# A nanobody against an anti-anti-sigma factor, one mutation at a time

The target, an anti-anti-sigma regulatory factor from Magnetococcaceae: MTFSDSGEIVVTQNDSETVIRVRGRFNVQQLFEVNNIRPSDQPNHSYIIDLTETEFLDSSGMGIILRLREQVSGTKENMVIRNARPGIRRLLETVQFDKLFTVL

The starting binder, a 116-residue nanobody: QVQLVESGGGLVQPRGSLRLSCAASGFTFSIDAMSWYRQAPGKEREMVSTILTSSGKTNYSDSVKGRFTISRDNAKNTVYLHMNSLKPEDTAVYYCNALVGITFPWGQGTQVTVSS

Co-folded model of the target and the binder:
């Protein structure tokens, strides 16, 4: 079975939030783009990981999300994961990401 | 559990070169990526370079691009950072990091000091 290697991260940032949209596959191939995300100096800044268009998430992708939380000194209150499809949502809950992130 | 050990740091003159090594060991599944980070006094830790183990693809921060090269010896589970044209601003503790599934263990760090 051949998986598509296509995956794309689109990052938009303003004074109040950084939105990280992951399209397609979220695996080790997205590490480079996540590594380039810079912490905001703004108070009350939110980081939103938008999984609306995410079709696949594996253990490497989850590790990258945890590494991002460390990179930006995130808290449950300012780190949001949203719009995961049911299977991905269940995976996130199984590894208890809801204790470290606000999962919507 | 994966253990990472850095070596090769030291004091070097400007425009000099150093090679850092990071050896990975321990019982583990495959390592997905290996990275070098650095932290200068009073600064945030920053990514320097990353290599994806399966594809061999590499990435560099803009501040080191063209001067540093990351490479990996798959047989030894060792990653190297070849640092050339060193500048005083490269002075930092350099840390090895690995992505191993959901975990991302860190090494102890090795000091690089470029005299001014």
């Amino acid at each position: 079975m051949t998986f598509s290697d296509s995956g794309e991260i689109v990052v938009t940032q303003n004074d109040s939030e950084t939105v990280i949209r992951v399209r397609g596959r979220f695996n080790v191939q997205q590490l480079f783009e996540v590594n380039n995300i810079r912490p905001s100096d703004q108070p009350n800044h939110s980081y939103i990981i938008d999984l609306t268009e995410t079709e696949f998430l594996d253990s490497s992708g989850m590790g990258i999300i945890l590494r991002l939380r460390e990179q930006v000194s995130g808290t449950k209150e300012n780190m949001v994961i949203r719009n995961a499809r049911p299977g991905i949502r269940r995976l996130l809950e199984t590894v208890q990401f809801d204790k470290l992130f606000t999962v919507l | 559990q994966v253990q990472l050990v850095e070596s090769g740091g030291g004091l070097v003159q400007p425009r000099g070169s150093l090679r850092l090594s990071c050896a990975a060991s321990g019982f583990t599944f495959s390592i997905d990526a290996m990275s070098w980070y650095r932290q200068a006094p009073g600064k945030e830790r920053e990514m320097v370079s990353t290599i994806l183990t399966s594809s061999g693809k590499t990435n560099y921060s803009d501040s080191v691009k063209g001067r540093f090269t990351i490479s990996r010896d798959n047989a030894k589970n060792t990653v190297y950072l070849h640092m050339n044209s060193l500048k005083p601003e490269d002075t930092a503790v350099y840390y090895c990091n690995a992505l191993v599934g959901i975990t991302f263990p860190w090494g102890q760090g090795t000091q690089v000091t470029v005299s001014s």

Residues are numbered sequentially along each chain, without an antibody numbering scheme. All structures and binding outcomes here are computed, and none has experimental backing.

The site is largely helical. One stretch of the target, including Val28, Gln29, Phe32 and Asn35, mainly faces the binder's CDR1 and CDR2 loops. Another, from Ser60 to Glu70, meets mostly CDR3, which also reaches the target's Val95. The binder's framework contributes polar contacts. Each mutant is made from the running best and compared with it.

## 1. I102M

Adding I102M to the binder should make binding tighter. In CDR3, Ile102 packs against the target's Met62 and Val95. Methionine keeps both and also reaches Ser59, Leu66 and Phe97. Its longer, flexible side chain probably fills this mostly hydrophobic patch better, outweighing a lost hydrogen bond from the binder's Ser35 to the target's Arg67. This mutant becomes the running best.

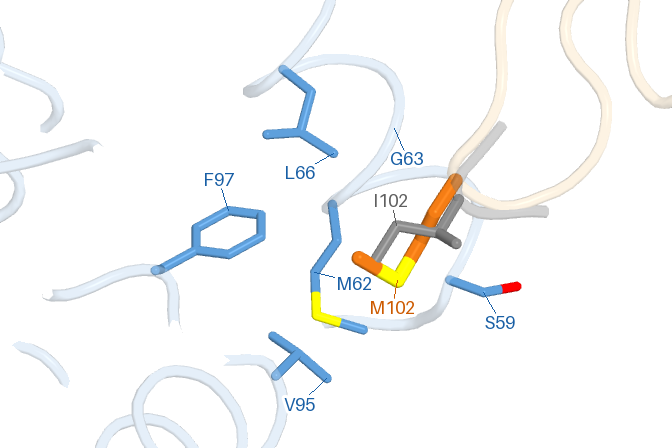
I102M beside the target's Met62, Leu66, Val95 and Phe97, with the old side chain gray, the new one orange and target residues blue. Each close-up shows one of several predicted models, with close polar atoms joined by dashes; some don't hold up in repeat predictions, and the text doesn't count them.

## 2. K57R

If K57R is applied, predicted binding stays about flat. Lys57 in CDR2 rests on the target's Phe32, and arginine does the same while adding a hydrogen bond to Gln29. Such a bond may gain little over the bonds both partners could make with water. The mutation is not kept.

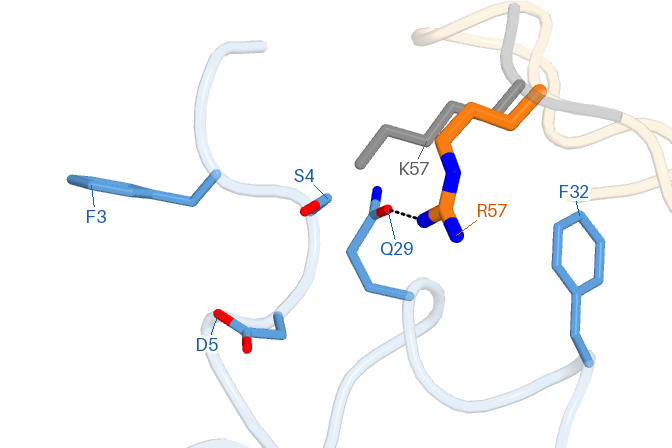
K57R with the target's Gln29 and Phe32.

## 3. L52K

The L52K variant is predicted to be a far weaker binder than the running best. Leu52 in CDR2 lies against the target's Gln29, Leu31 and Phe32, whereas lysine touches only Val28. The binder's Lys57 also leaves Phe32, and its Thr50 loses a hydrogen bond to the target's Asn35. A charged side chain seems a poor substitute for leucine on this greasy surface, and Leu52 stays.

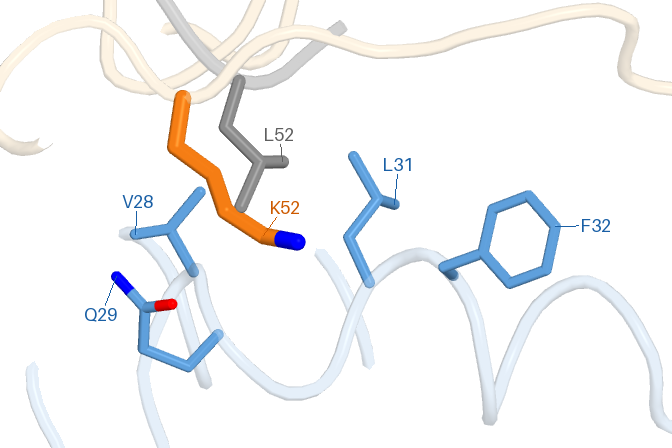
L52K with the target's Val28, Gln29, Leu31 and Phe32.

## 4. D32K

The predicted effect of D32K on binding is essentially null. Asp32 in CDR1 packs on the target's Val28 and hydrogen-bonds to Ser60. Lysine keeps only the packing, while the binder's Leu99 shifts from the target's Gly63 and Ile64 to Val28 and Ser60. Neither the negative charge nor the hydrogen bond appears essential. With nothing gained, Asp32 stays.

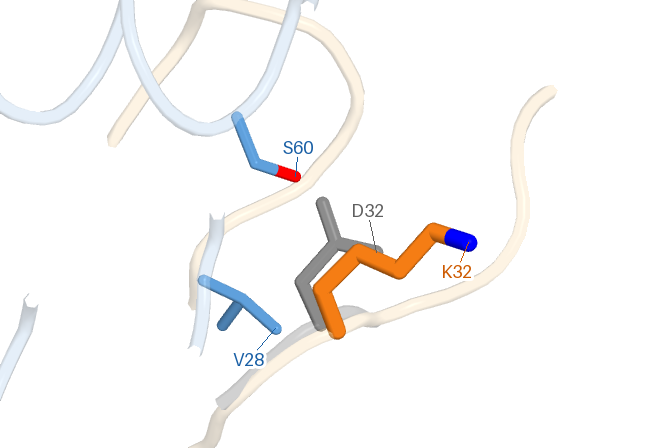
D32K with the target's Val28 and Ser60.

## 5. F104A

Put simply, F104A should make this binder stick much less tightly. Phe104 in CDR3 covers the target's Leu66, Arg67 and Glu70, but alanine only grazes Gly63 and Arg67. The binder's Ser35 regains its hydrogen bond to that arginine, which apparently cannot replace the surface a large ring buries. The mutation is dropped.

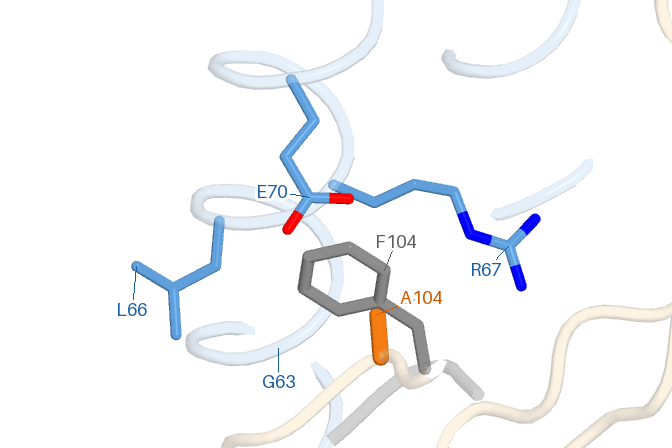
F104A with the target's Gly63, Leu66, Arg67 and Glu70.

## 6. A33P

Adding A33P should make binding far weaker. Ala33 in CDR1 hardly reaches the target's Val28 and Leu31, and the mutant yields no reliable model of the complex, so contacts cannot explain the loss. Proline restricts the backbone and removes its amide hydrogen, which could distort the loop. Ala33 stays.

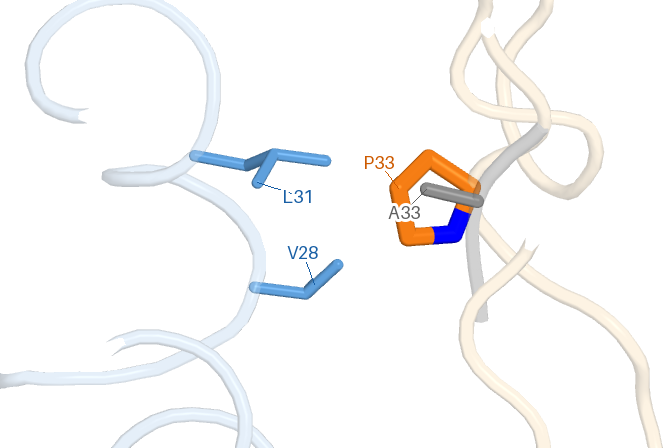
A33P near the target's Val28 and Leu31.

## 7. N97D

With N97D applied, binding is expected to go down. Asn97 in CDR3 hydrogen-bonds to the target's Arg67, and aspartate turns this into a salt bridge. Stripping water from a carboxylate may cost more than the pairing returns. The binder's Leu99 and Phe104 also shift, the latter from the target's Leu66 to Ile64, so the cause is uncertain. The mutation is not kept.

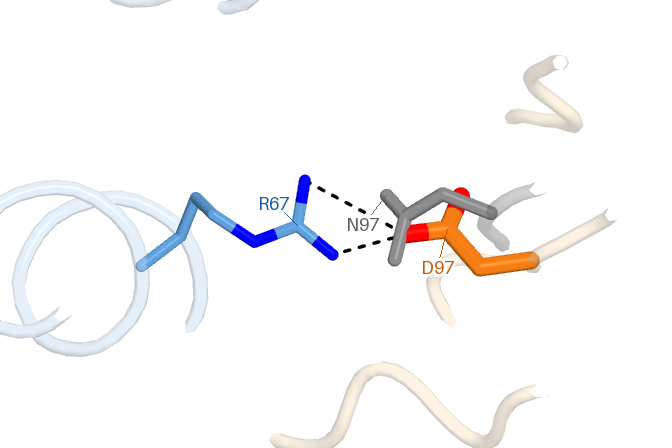
N97D with the target's Arg67.

## 8. D32L

The D32L variant is a weaker binder than the running best, by prediction. In CDR1, leucine gives up aspartate's contact with the target's Val28 and packs on Ser60 instead of hydrogen-bonding to it. Lysine lost that bond harmlessly, so the trouble may be branched, nonpolar bulk against the serine. Asp32 stays.

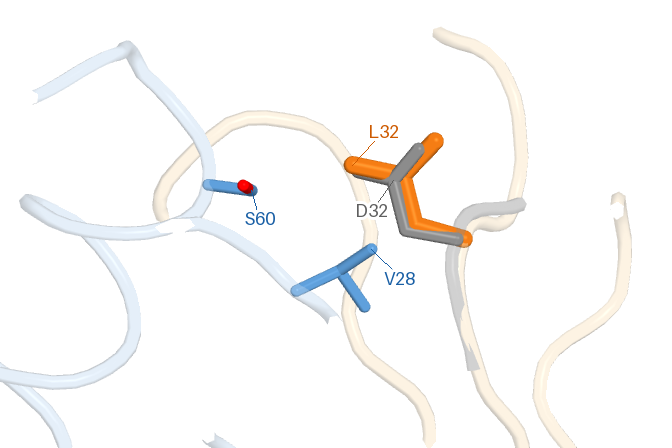
D32L with the target's Val28 and Ser60.

## 9. T50F

The computed effect of T50F on binding is strongly unfavorable. Thr50 in CDR2 packs on the target's Phe32 and hydrogen-bonds to Asn35. Phenylalanine touches Leu31 and Phe32 but cannot make that bond, and the binder's Leu52 loses its own contact with Phe32. The ring probably crowds a well-placed neighbor, and it is not carried forward.

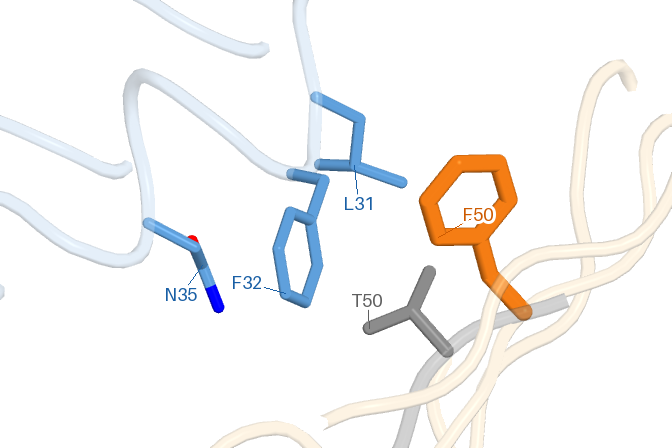
T50F with the target's Leu31, Phe32 and Asn35.

## 10. M102S

In short, M102S should loosen the binder's hold. Serine at this CDR3 position still touches the target's Ser59 but loses Met62, Leu66, Val95 and Phe97. Together with the isoleucine comparison, this suggests that the patch rewards hydrophobic reach. Met102 stays.

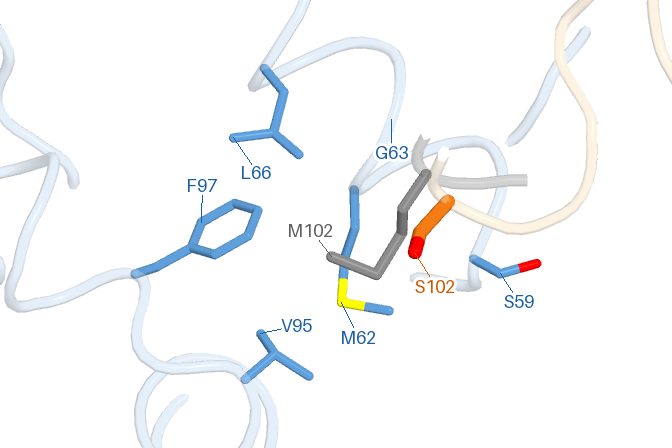
M102S with the target's Ser59, Met62, Leu66, Val95 and Phe97.

## 11. N59R

Adding N59R should leave binding about the same. Arginine keeps the contact that Asn59 in CDR2 makes with the target's Phe32 and adds a salt bridge to Glu33. Water may screen the pair, or small shifts elsewhere may offset it, such as the binder's Met102 leaving the target's Ser59. The running best is unchanged.

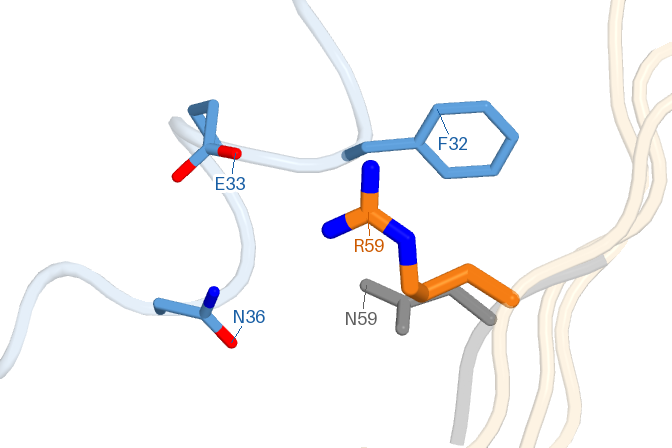
N59R with the target's Phe32, Glu33 and Asn36.

## 12. D32H

If D32H is applied, predicted binding goes down. Histidine in CDR1 packs on the target's Val28 and Ser60, without aspartate's hydrogen bond. Like leucine, it sets bulk against Ser60, which the flexible lysine avoids. That is a plausible reading of all three substitutions, and Asp32 is retained.

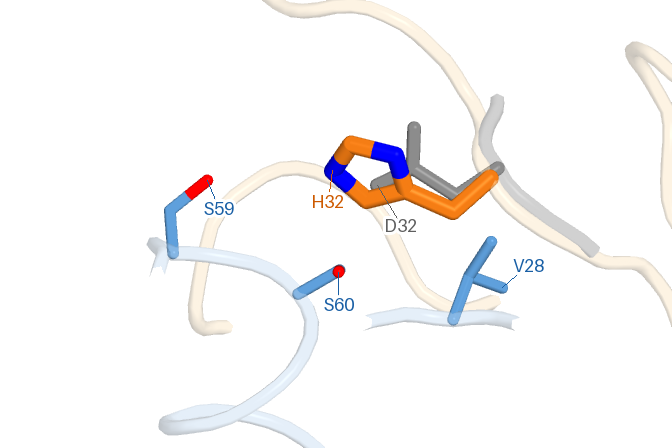
D32H with the target's Val28, Ser59 and Ser60.

## 13. T58Q

The T58Q variant is about level with the running best in predicted binding. Threonine and glutamine at this CDR2 position both merely brush the target's Phe32. The binder's Lys57 gains a hydrogen bond to the target's Gln29, but as with K57R, such a bond brings no clear benefit. Thr58 stays.

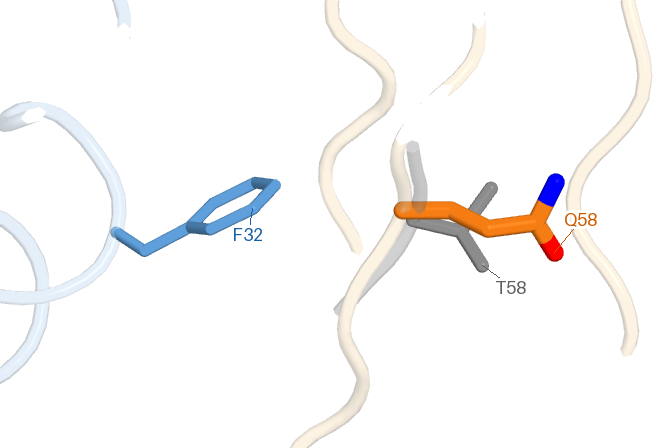
T58Q near the target's Phe32.

## 14. G101S

The modelled effect of G101S on binding is unfavorable. Glycine and serine in CDR3 both skim the target's Ser59, Ser60 and Gly63, so local contacts do not explain it. Elsewhere, the binder's Met47 and Thr50 lose contact with the target's Asn35. Glycine may permit a loop shape that serine strains, and it is kept.

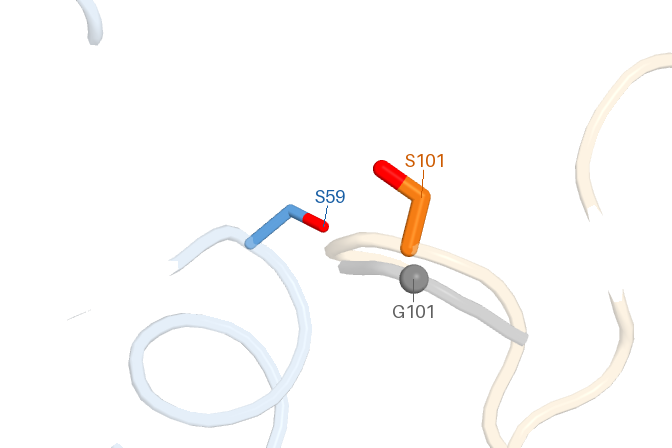
G101S near the target's Ser59.

## 15. F104W

Put simply, F104W should make this binder stick more tightly. In CDR3, tryptophan keeps phenylalanine's contact with the target's Arg67 and trades Leu66 and Glu70 for Leu31, Gly63 and Ile64. It also hydrogen-bonds to the Gly63 backbone, something phenylalanine's ring cannot do. A larger ring that spans both stretches of the site and carries a donor probably explains the gain, even though the binder's Tyr37, Met47 and Thr50 all let go of the target's Asn35. This mutant becomes the running best.

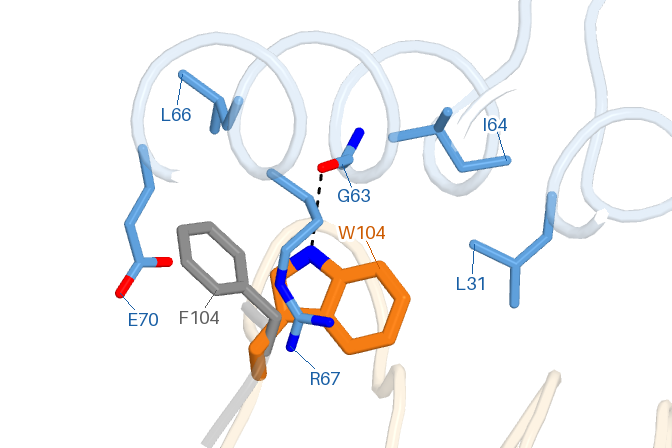
F104W with the target's Leu31, Gly63, Ile64, Leu66, Arg67 and Glu70.

## 16. W104E

Adding W104E should make binding far weaker. Glutamate in CDR3 forms a salt bridge with the target's Arg67, but it gives up tryptophan's packing and backbone hydrogen bond and sits near the like-charged Glu70. As with alanine, losing the aromatic surface seems costly. Trp104 stays.

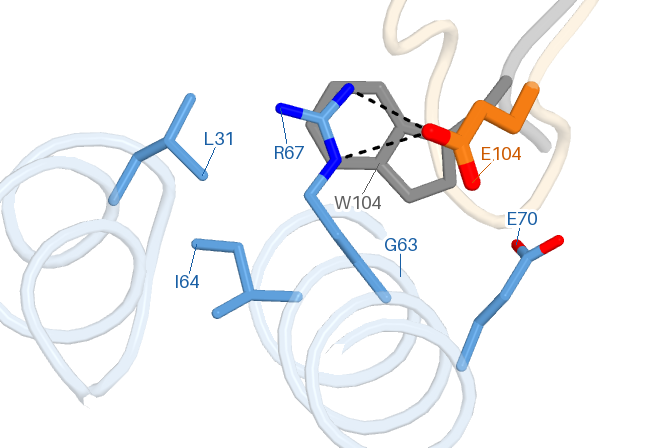
W104E with the target's Leu31, Gly63, Ile64, Arg67 and Glu70.

## The final design

The best design overall carries I102M and F104W: QVQLVESGGGLVQPRGSLRLSCAASGFTFSIDAMSWYRQAPGKEREMVSTILTSSGKTNYSDSVKGRFTISRDNAKNTVYLHMNSLKPEDTAVYYCNALVGMTWPWGQGTQVTVSS

It is predicted to bind far better than the starting nanobody, and its interface is modelled with confidence.

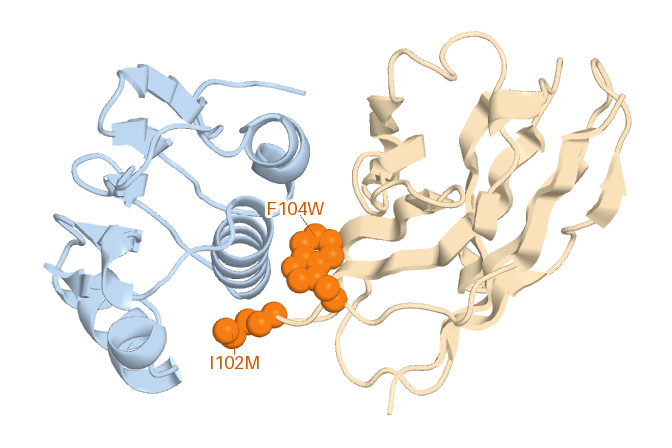
The whole final complex, with the target pale blue, the binder pale orange and the side chains changed by I102M and F104W as orange spheres.

## What this target wants

The predictions favor close packing from CDR3. Binder position 102 does best with a long hydrophobic side chain, methionine, against the target's Met62, Val95 and Phe97. Position 104 wants a large aromatic, with tryptophan best at covering the target's Leu31, Ile64 and Arg67 while bonding to the Gly63 backbone. Small replacements at either position fare poorly, as does an acid at 104.

Facing the target's Leu31 and Phe32, the predictions favor the binder's hydrophobic Leu52 over a charge and its compact Thr50 over a ring. They also favor keeping the binder's Ala33, Gly101 and neutral Asn97. Binder position 32 accepts aspartate or lysine, but leucine and histidine are best avoided. Positions 57 to 59 tolerate the polar swaps tried, without gain. None of the added salt bridges improves predicted binding, so the models favor fitting the target's nonpolar surfaces over pairing with its charges.